The surface that this nanobody covered was one face of a helix, where an aspartate and an arginine flank a small hydrophobic patch and a tyrosine lies a turn further along. The helix belongs to a DUF2218 domain-containing protein from Micromonosporaceae. All structures and outcomes here came from computational predictions of the interface, not from measurements.

Target sequence: MPRSEAIVRTPHALHHLTQLGEHFATAVAVKTTANQALVDFTFGTCRLDATDDQLTLHADGLDDICLARIEYLVGEHLERLGARESLTTDWQPVTDSDPAQA

Starting nanobody, numbered sequentially rather than by an antibody scheme: QVQLQESGGGLVMTGGSLRLSCAVSGRTSRIFIYAWFRQAPGKEREFVSGMNLVLIKTYSADSVKDRFTISRDKTKNTVYLQMNSLKPEDTAVYYCAAGTGYRVPNLPSESLYQYWGQGTQVTVSS

The two are predicted to dock like this:
């Protein structure tokens, strides 16, 4: 399954995670624990991890089209939420190095 | 690395119908947009209809929007143009095009499409 990651520097990471989770929960299943959220789209997932200064987005899709759709849906909305801080999402492919069954 | 092959063109009477096919092969996993363009003799090539697979949207030129429908069969990796109520003004070479960008609107710009077929002739007679 193709995967990508975006790392967003922001002092408001937990706030943005909460807003993203609330937004997507109106349409899809969202699970939230501590400083994490998992958005379960039909065509893949996006996990959000918040620290004090960073929001990390982990997307995976059933194929490259599905992955691009998740990147668009999550990134577009986050950029709207963070427009006043000029947030941008820069998605990078996650290359599969041969992990020991990790 | 992506090849497009159009078929289904031919001679048809005014008011008739045709369905064009575009067989897509090669490294296609990152093709996110498809379109049909057409070029009549002595005219510039113009956008007819297109689709964005990421946004799940289709677009058509105003001149064809109630007569032509773009579609795709995922399992056959084939793009179609259903053309109904054909007019002599629809006479042209029709081209299938494919591109890798999805963050822009599916505008009628040829520059959005990196891969092009050879074209198929459609002739609509009176």
């Amino acid at each position: 399954m193709p995967r990508s990651e975006a790392i967003v520097r922001t002092p408001h990471a937990l706030h943005h995670l909460t807003q993203l989770g609330e937004h997507f929960a109106t349409a899809v299943a969202v699970k939230t624990t501590a400083n994490q959220a998992l958005v379960d789209f039909t065509f893949g997932t996006c996990r959000l991890d918040a620290t004090d200064d960073q929001l990390t987005l982990h997307a995976d899709g059933l194929d490259d089209i599905c992955l691009a759709r998740i990147e668009y849906l999550v990134g577009e909305h986050l950029e709207r939420l963070g427009a006043r801080e000029s947030l941008t999402t820069d998605w990078q492919p996650v290359t599969d190095s041969d992990p020991a069954q990790a | 690395q992506v090849q497009l092959q159009e078929s289904g063109g031919g001679l048809v009477m005014t008011g008739g119908s045709l369905r064009l096919s575009c067989a897509v092969s090669g490294r296609t996993s990152r093709i996110f947009i498809y379109a049909w363009f057409r070029q009549a003799p002595g005219k510039e090539r113009e956008f007819v209809s297109g689709m964005n697979l990421v946004l799940i949207k289709t677009y058509s030129a105003d001149s064809v929007k109630d007569r032509f429908t773009i579609s795709r069969d995922k399992t056959k990796n084939t793009v179609y143009l259903q053309m109904n109520s054909l007019k002599p003004e629809d006479t042209a070479v029709y081209y299938c095009a494919a591109g890798t960008g999805y963050r822009v609107p599916n505008l009628p710009s040829e520059s959005l499409y990196q891969y092009w077929g050879q074209g198929t002739q459609v002739t609509v007679s009176s």

The binder's CDR1 loop (Ser29, Arg30, Phe32) gathered around the target's Asp64. Its CDR2 (Leu53 to Ile56) ran across the target's Ile65, Ala68, Arg69 and Tyr72, while Tyr102 of CDR3 reached Ala68, Glu71 and Tyr72. Each candidate added mutations to the best design so far and was compared with it.

Ile56→Leu + Tyr102→Phe + Arg103→Ser yielded a much looser predicted binder. Ile56 had rested on the target's Arg69, Tyr102 had hydrogen-bonded to Glu71, and Arg103 in CDR3 had only grazed Thr89. The candidate had no reliable pose, so the cause remained unclear.

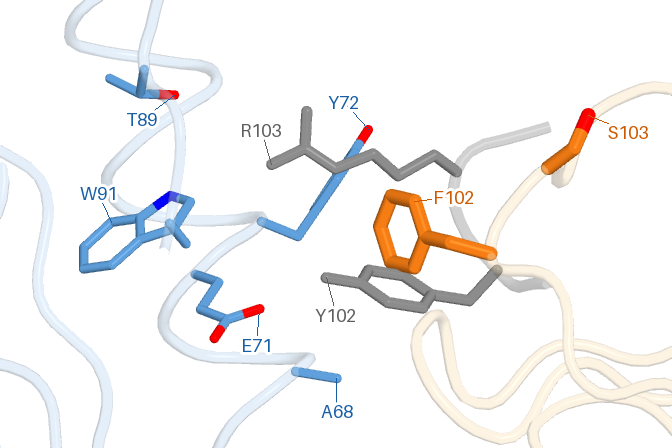
Tyr102→Phe + Arg103→Ser overlaid on the earlier pose near Ala68, Glu71, Tyr72 and Thr89, with old side chains gray, new ones orange and target residues blue. The close-ups each come from a single predicted structure, whose polar contacts are dashed; the text goes by what most predictions agree on, which may be fewer bonds.

For Phe32→Asn + Leu55→Ser, predicted binding was far lower. Phe32 had covered the target's Asp64, Ile65 and Ala68, and Leu55 had lain against Tyr72. Smaller, polar side chains probably covered these surfaces poorly, and no dependable complex emerged.

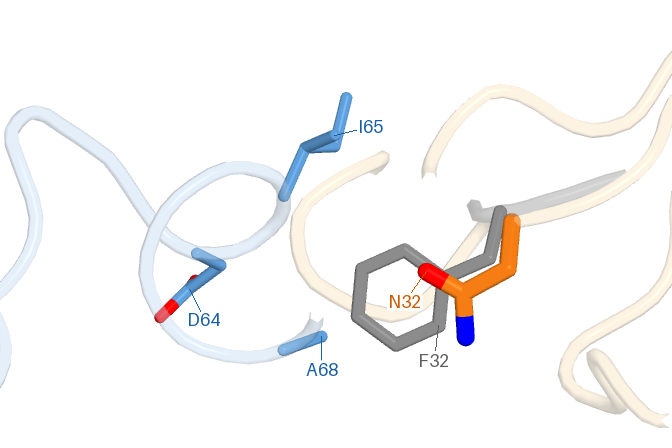
Phe32→Asn overlaid on the earlier pose near Asp64, Ile65 and Ala68.

The verdict on Arg30→Lys + Phe32→Tyr was improved predicted binding. Arg30 had simply leaned on the target's Asp64, whereas Lys30 also formed a salt bridge with it. Tyr32 kept an aromatic ring on Ile65 and Ala68, though not on Asp64. The new charge pair may explain the gain, but neither mutation was tested alone. Both were carried forward.

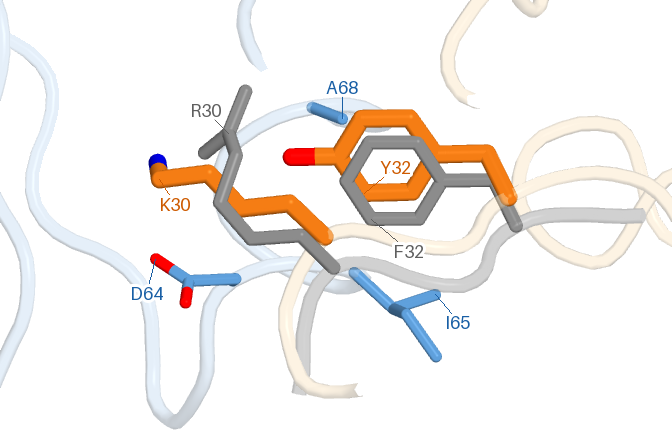
Arg30→Lys + Phe32→Tyr beside Asp64, Ile65 and Ala68.

In a word, the prediction for Ile56→Leu + Tyr102→Trp was better. Leu56 met the target's Arg69 as Ile56 had. Trp102 stayed on Ala68 and Tyr72 but gave up the hydrogen bond to Glu71, and its broader ring may have compensated. Elsewhere, Ser29 lost some packing against Asp64, and Tyr32 slipped off Ala68 to lie on Asp64 and Ile65. This became the best design so far.

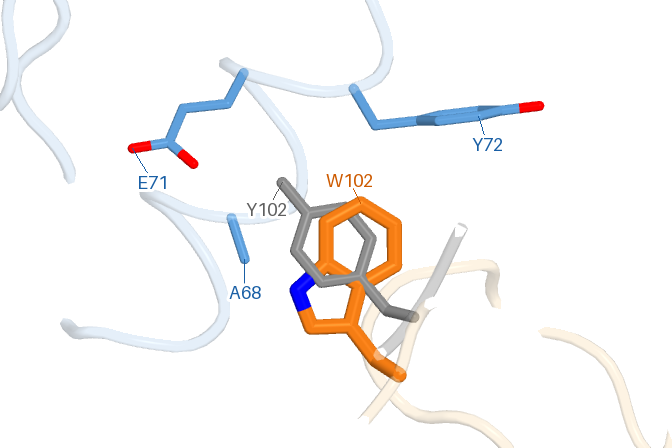
Tyr102→Trp beside Ala68, Glu71 and Tyr72.

With Tyr32→Arg + Leu56→Pro in place, the binder was predicted to bind much worse. The ring over the target's Ile65 became a flexible, charged chain, and the leucine on Arg69 became a proline, which restricts the backbone. Either could explain why the pose became uncertain.

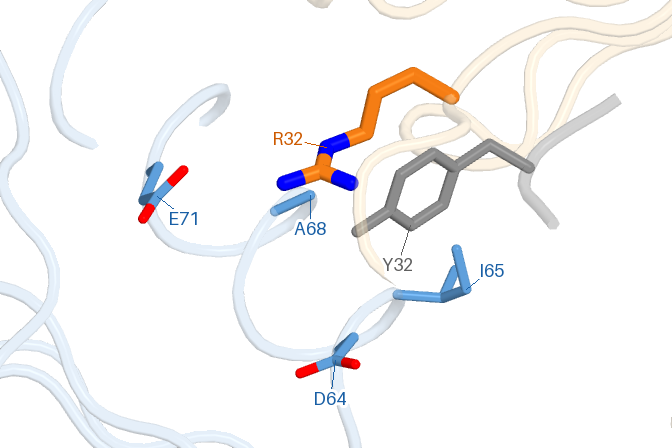
Tyr32→Arg near Asp64, Ile65, Ala68 and Glu71.

For the Lys30→Gly + Leu53→Val variant, expected binding was far weaker than that of the best design so far. Glycine cannot make the salt bridge to the target's Asp64, and the shorter valine may have struggled to reach Ile65 as Leu53 did. No convincing pose was found.

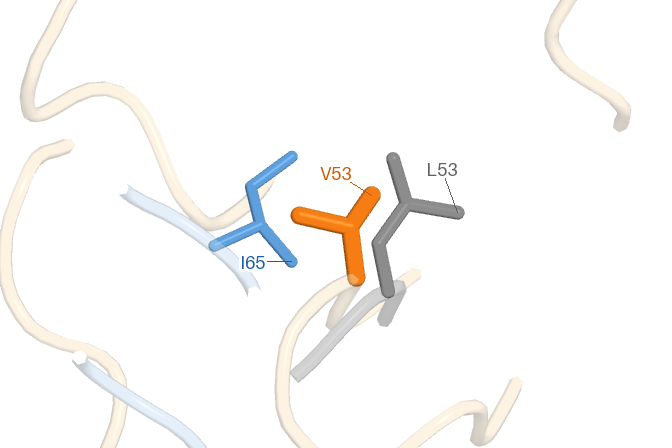
Leu53→Val beside Ile65.

Pro108→Thr + Ser109→Ala + Leu112→Asp gave a tighter predicted binder. None of these CDR3 positions touched the target consistently, before or after, so contacts did not explain the gain. An indirect effect on loop shape was one possibility. All three mutations were kept.

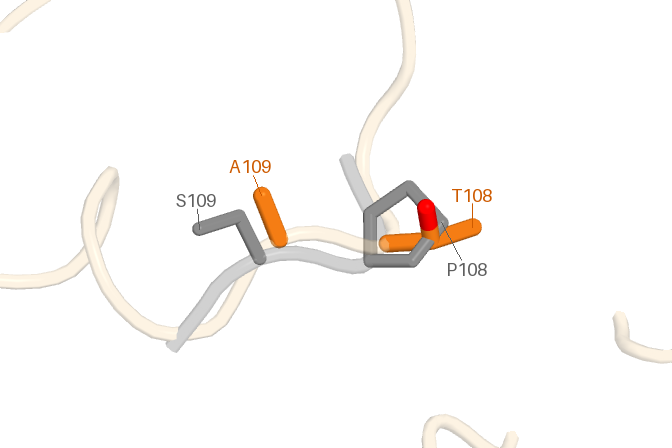
Pro108→Thr + Ser109→Ala, with no target residue close enough to draw.

For Leu56→Phe + Arg103→Met, computed binding was much lower. A rigid ring replaced the leucine against the target's Arg69, and a positive charge vanished from a position that now just brushed Tyr72. Without a trustworthy pose, the two effects could not be separated.

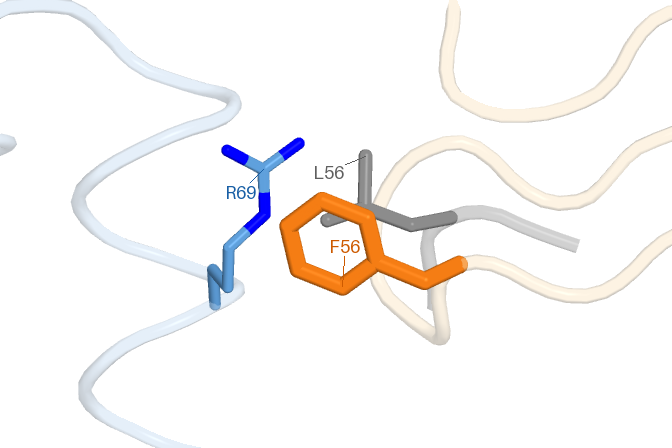
Leu56→Phe beside Arg69.

Ser29→Trp + Val54→Ile came down to far poorer predicted binding. Ser29 had hydrogen-bonded to the target's Asp64, while Val54 had nestled against Ala68 and Arg69, bonding to the latter through its backbone. Both replacements were larger, so crowding may explain the lack of a settled pose.

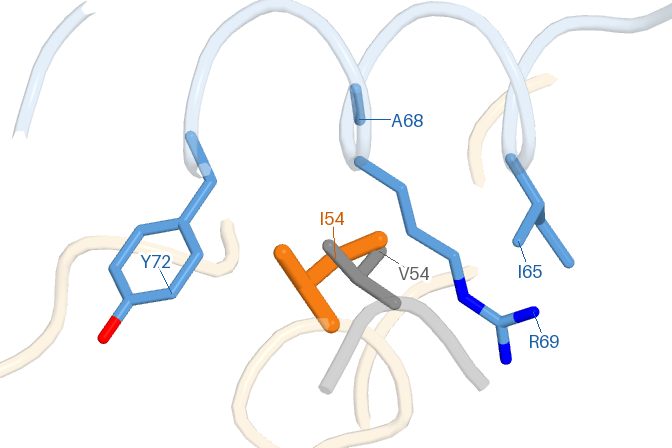
Val54→Ile among Ile65, Ala68, Arg69 and Tyr72.

The forecast for Ser29→Gly + Tyr32→Phe + Leu56→Phe was worse, by a wide margin. Both phenylalanines preserved their predecessors' contacts, but Gly29 only skimmed the target's Asp64 and Ile65, without serine's hydrogen bond. Val54, though unchanged, lost its backbone bond to Arg69. Retained packing apparently could not make up for these polar anchors.

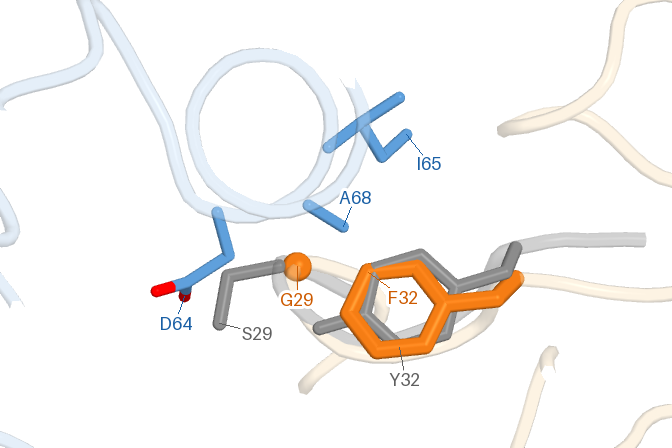
Ser29→Gly + Tyr32→Phe beside Asp64, Ile65 and Ala68.

Carrying Lys30→Glu + Tyr32→Ile, the binder was expected to bind far less well. Glutamate put a negative charge where lysine had paired with the target's Asp64, probably turning attraction into repulsion. Isoleucine also removed the flat ring over Ile65, and the binder could not be placed reliably.

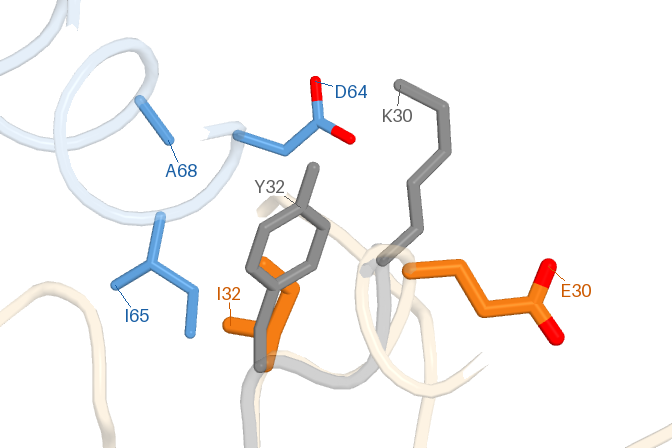
Lys30→Glu + Tyr32→Ile overlaid on the earlier pose near Asp64, Ile65 and Ala68.

The Ser29→Asn + Leu55→Pro variant was predicted to bind much more weakly than the best design so far. Asparagine can donate a hydrogen bond, but perhaps not with serine's geometry toward the target's Asp64. Proline removed the leucine lying on Tyr72 and may have distorted CDR2. The pose was left in doubt.

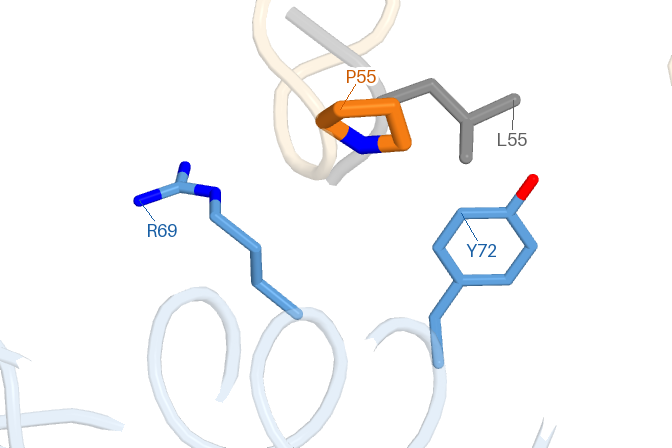
Leu55→Pro overlaid on the earlier pose near Arg69 and Tyr72.

Tyr32→Glu + Val54→His produced a far looser binder in the model, with no dependable pose. Glutamate brought a like charge toward the target's Asp64, and histidine put a polar ring where valine had fitted against Ala68 and Arg69. Both were plausible mismatches.

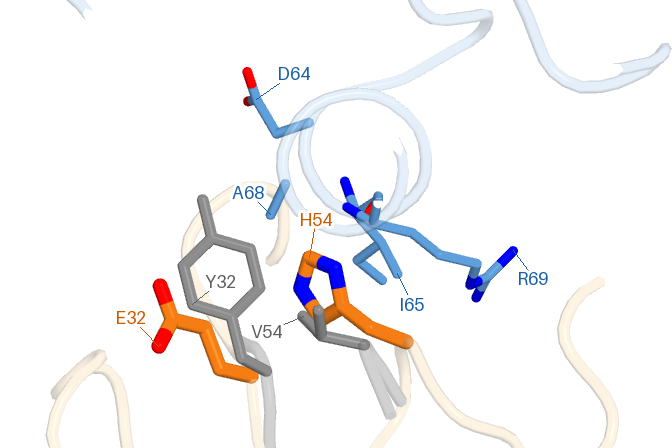
Tyr32→Glu + Val54→His overlaid on the earlier pose near Asp64, Ile65, Ala68 and Arg69.

For Leu53→Asp + Val54→Trp + Leu56→Gln, predicted binding fell steeply. Three aliphatic residues that had covered the target's Ile65, Ala68 and Arg69 became charged, bulky and polar, respectively. That probably spoiled the fit of CDR2, and no credible complex formed.

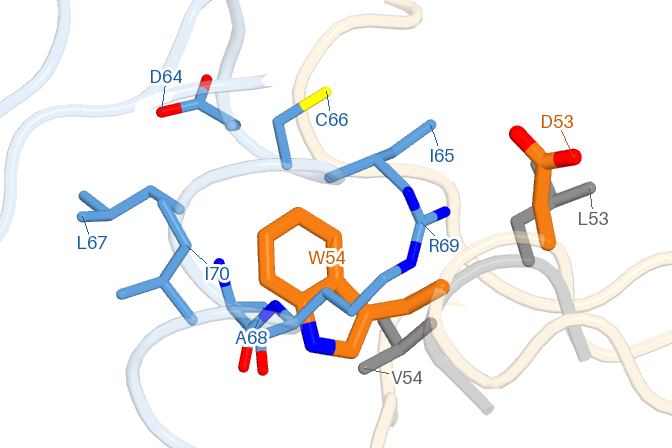
Leu53→Asp + Val54→Trp overlaid on the earlier pose along the target from Asp64 to Ile70.

The upshot of Ser29→Ala + Leu53→Tyr + Leu55→Phe was much poorer predicted binding. Tyr53 kept both the contact with the target's Ile65 and the backbone bond to Arg69, and Phe55 still met Tyr72. Ala29, lacking a hydroxyl, made only glancing contact with Asp64. The missing hydrogen bond was the visible loss, although the larger rings may also have fitted less well.

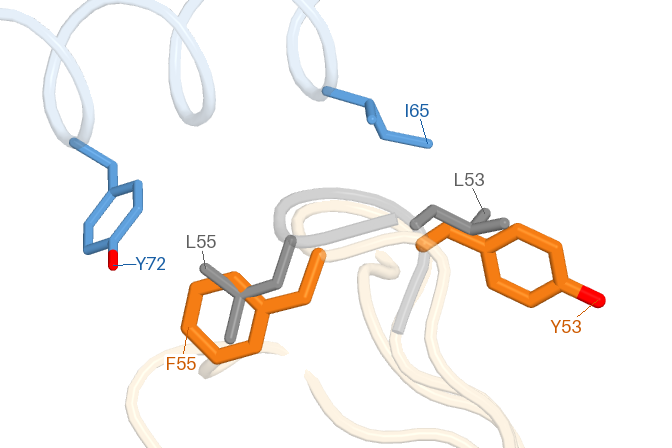
Leu53→Tyr + Leu55→Phe beside Ile65 and Tyr72.

Summed up, Ser29→Asp + Leu53→Ile + Arg103→Ser was far worse in the prediction, and its pose was unresolved. Aspartate replaced a hydrogen-bond donor to the target's Asp64 with a potentially repulsive charge. Altered branching against Ile65, or losing the arginine near Tyr72, could also have contributed.

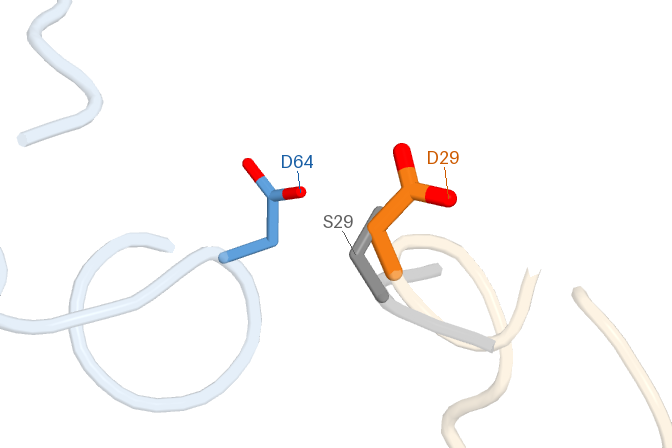
Ser29→Asp overlaid on the earlier pose near Asp64.

With Tyr32→Asn + Leu55→Tyr, the binder was computed to bind much worse. Asparagine offered less surface to the target's Asp64 and Ile65, while tyrosine added bulk against Tyr72. No firm pose emerged to show which mattered more.

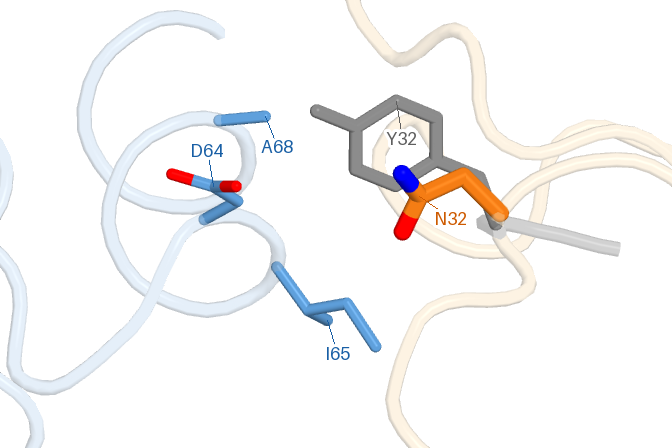
Tyr32→Asn near Asp64, Ile65 and Ala68.

For the Tyr32→Ser + Trp102→Ile variant, expected binding was far below that of the best design so far. It removed both aromatic rings, one from the target's Asp64 and Ile65 and the other from Ala68 and Tyr72. The smaller side chains probably left too little contact to define a pose.

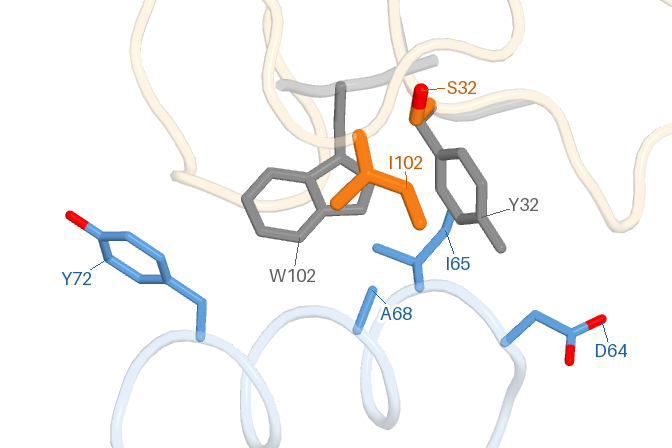
Tyr32→Ser + Trp102→Ile overlaid on the earlier pose near Asp64, Ile65, Ala68 and Tyr72.

The best design overall combined Arg30→Lys + Phe32→Tyr + Ile56→Leu + Tyr102→Trp + Pro108→Thr + Ser109→Ala + Leu112→Asp. Its interface was modelled with confidence, and its predicted binding was far better than that of the starting nanobody.

Its sequence: QVQLQESGGGLVMTGGSLRLSCAVSGRTSKIYIYAWFRQAPGKEREFVSGMNLVLLKTYSADSVKDRFTISRDKTKNTVYLQMNSLKPEDTAVYYCAAGTGWRVPNLTAESDYQYWGQGTQVTVSS

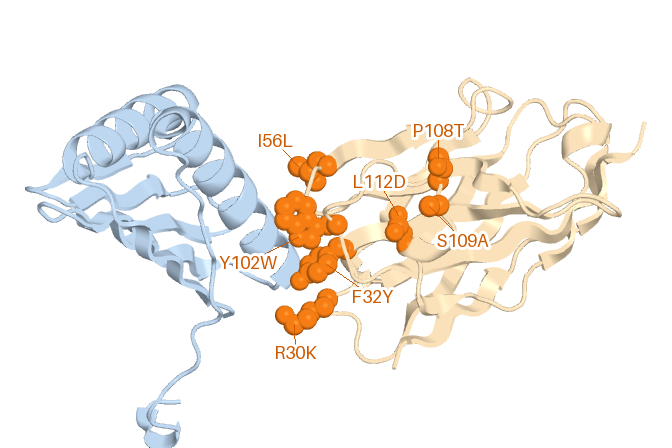
The final complex, with the target pale blue, the binder pale orange and side chains that differ from the start as orange spheres.

Against this helix, the predictions favored a small hydrogen-bond donor and a positive charge facing the target's Asp64, supplied by the binder's Ser29 and Lys30. They favored aromatic rings on the exposed helix face, with Tyr32 over Asp64 and Ile65 and Trp102 over Ala68 and Tyr72, while a hydrogen bond to Glu71 was dispensable. In CDR2 they favored modest aliphatic side chains: Leu53 on Ile65, Val54 on Ala68 and Arg69, Leu55 on Tyr72 and Leu56 on Arg69, with the backbone at 53 and 54 bonded to Arg69.

Because mutations always came in groups, the warnings apply to combinations more firmly than to single residues. The predictions disfavored candidates that replaced Ser29, put acidic residues near the target's Asp64, removed the ring at binder position 32 or 102, or brought proline, polar groups or aromatic bulk into CDR2. Even conservative swaps at 53 and 54 appeared only in candidates that fared much worse.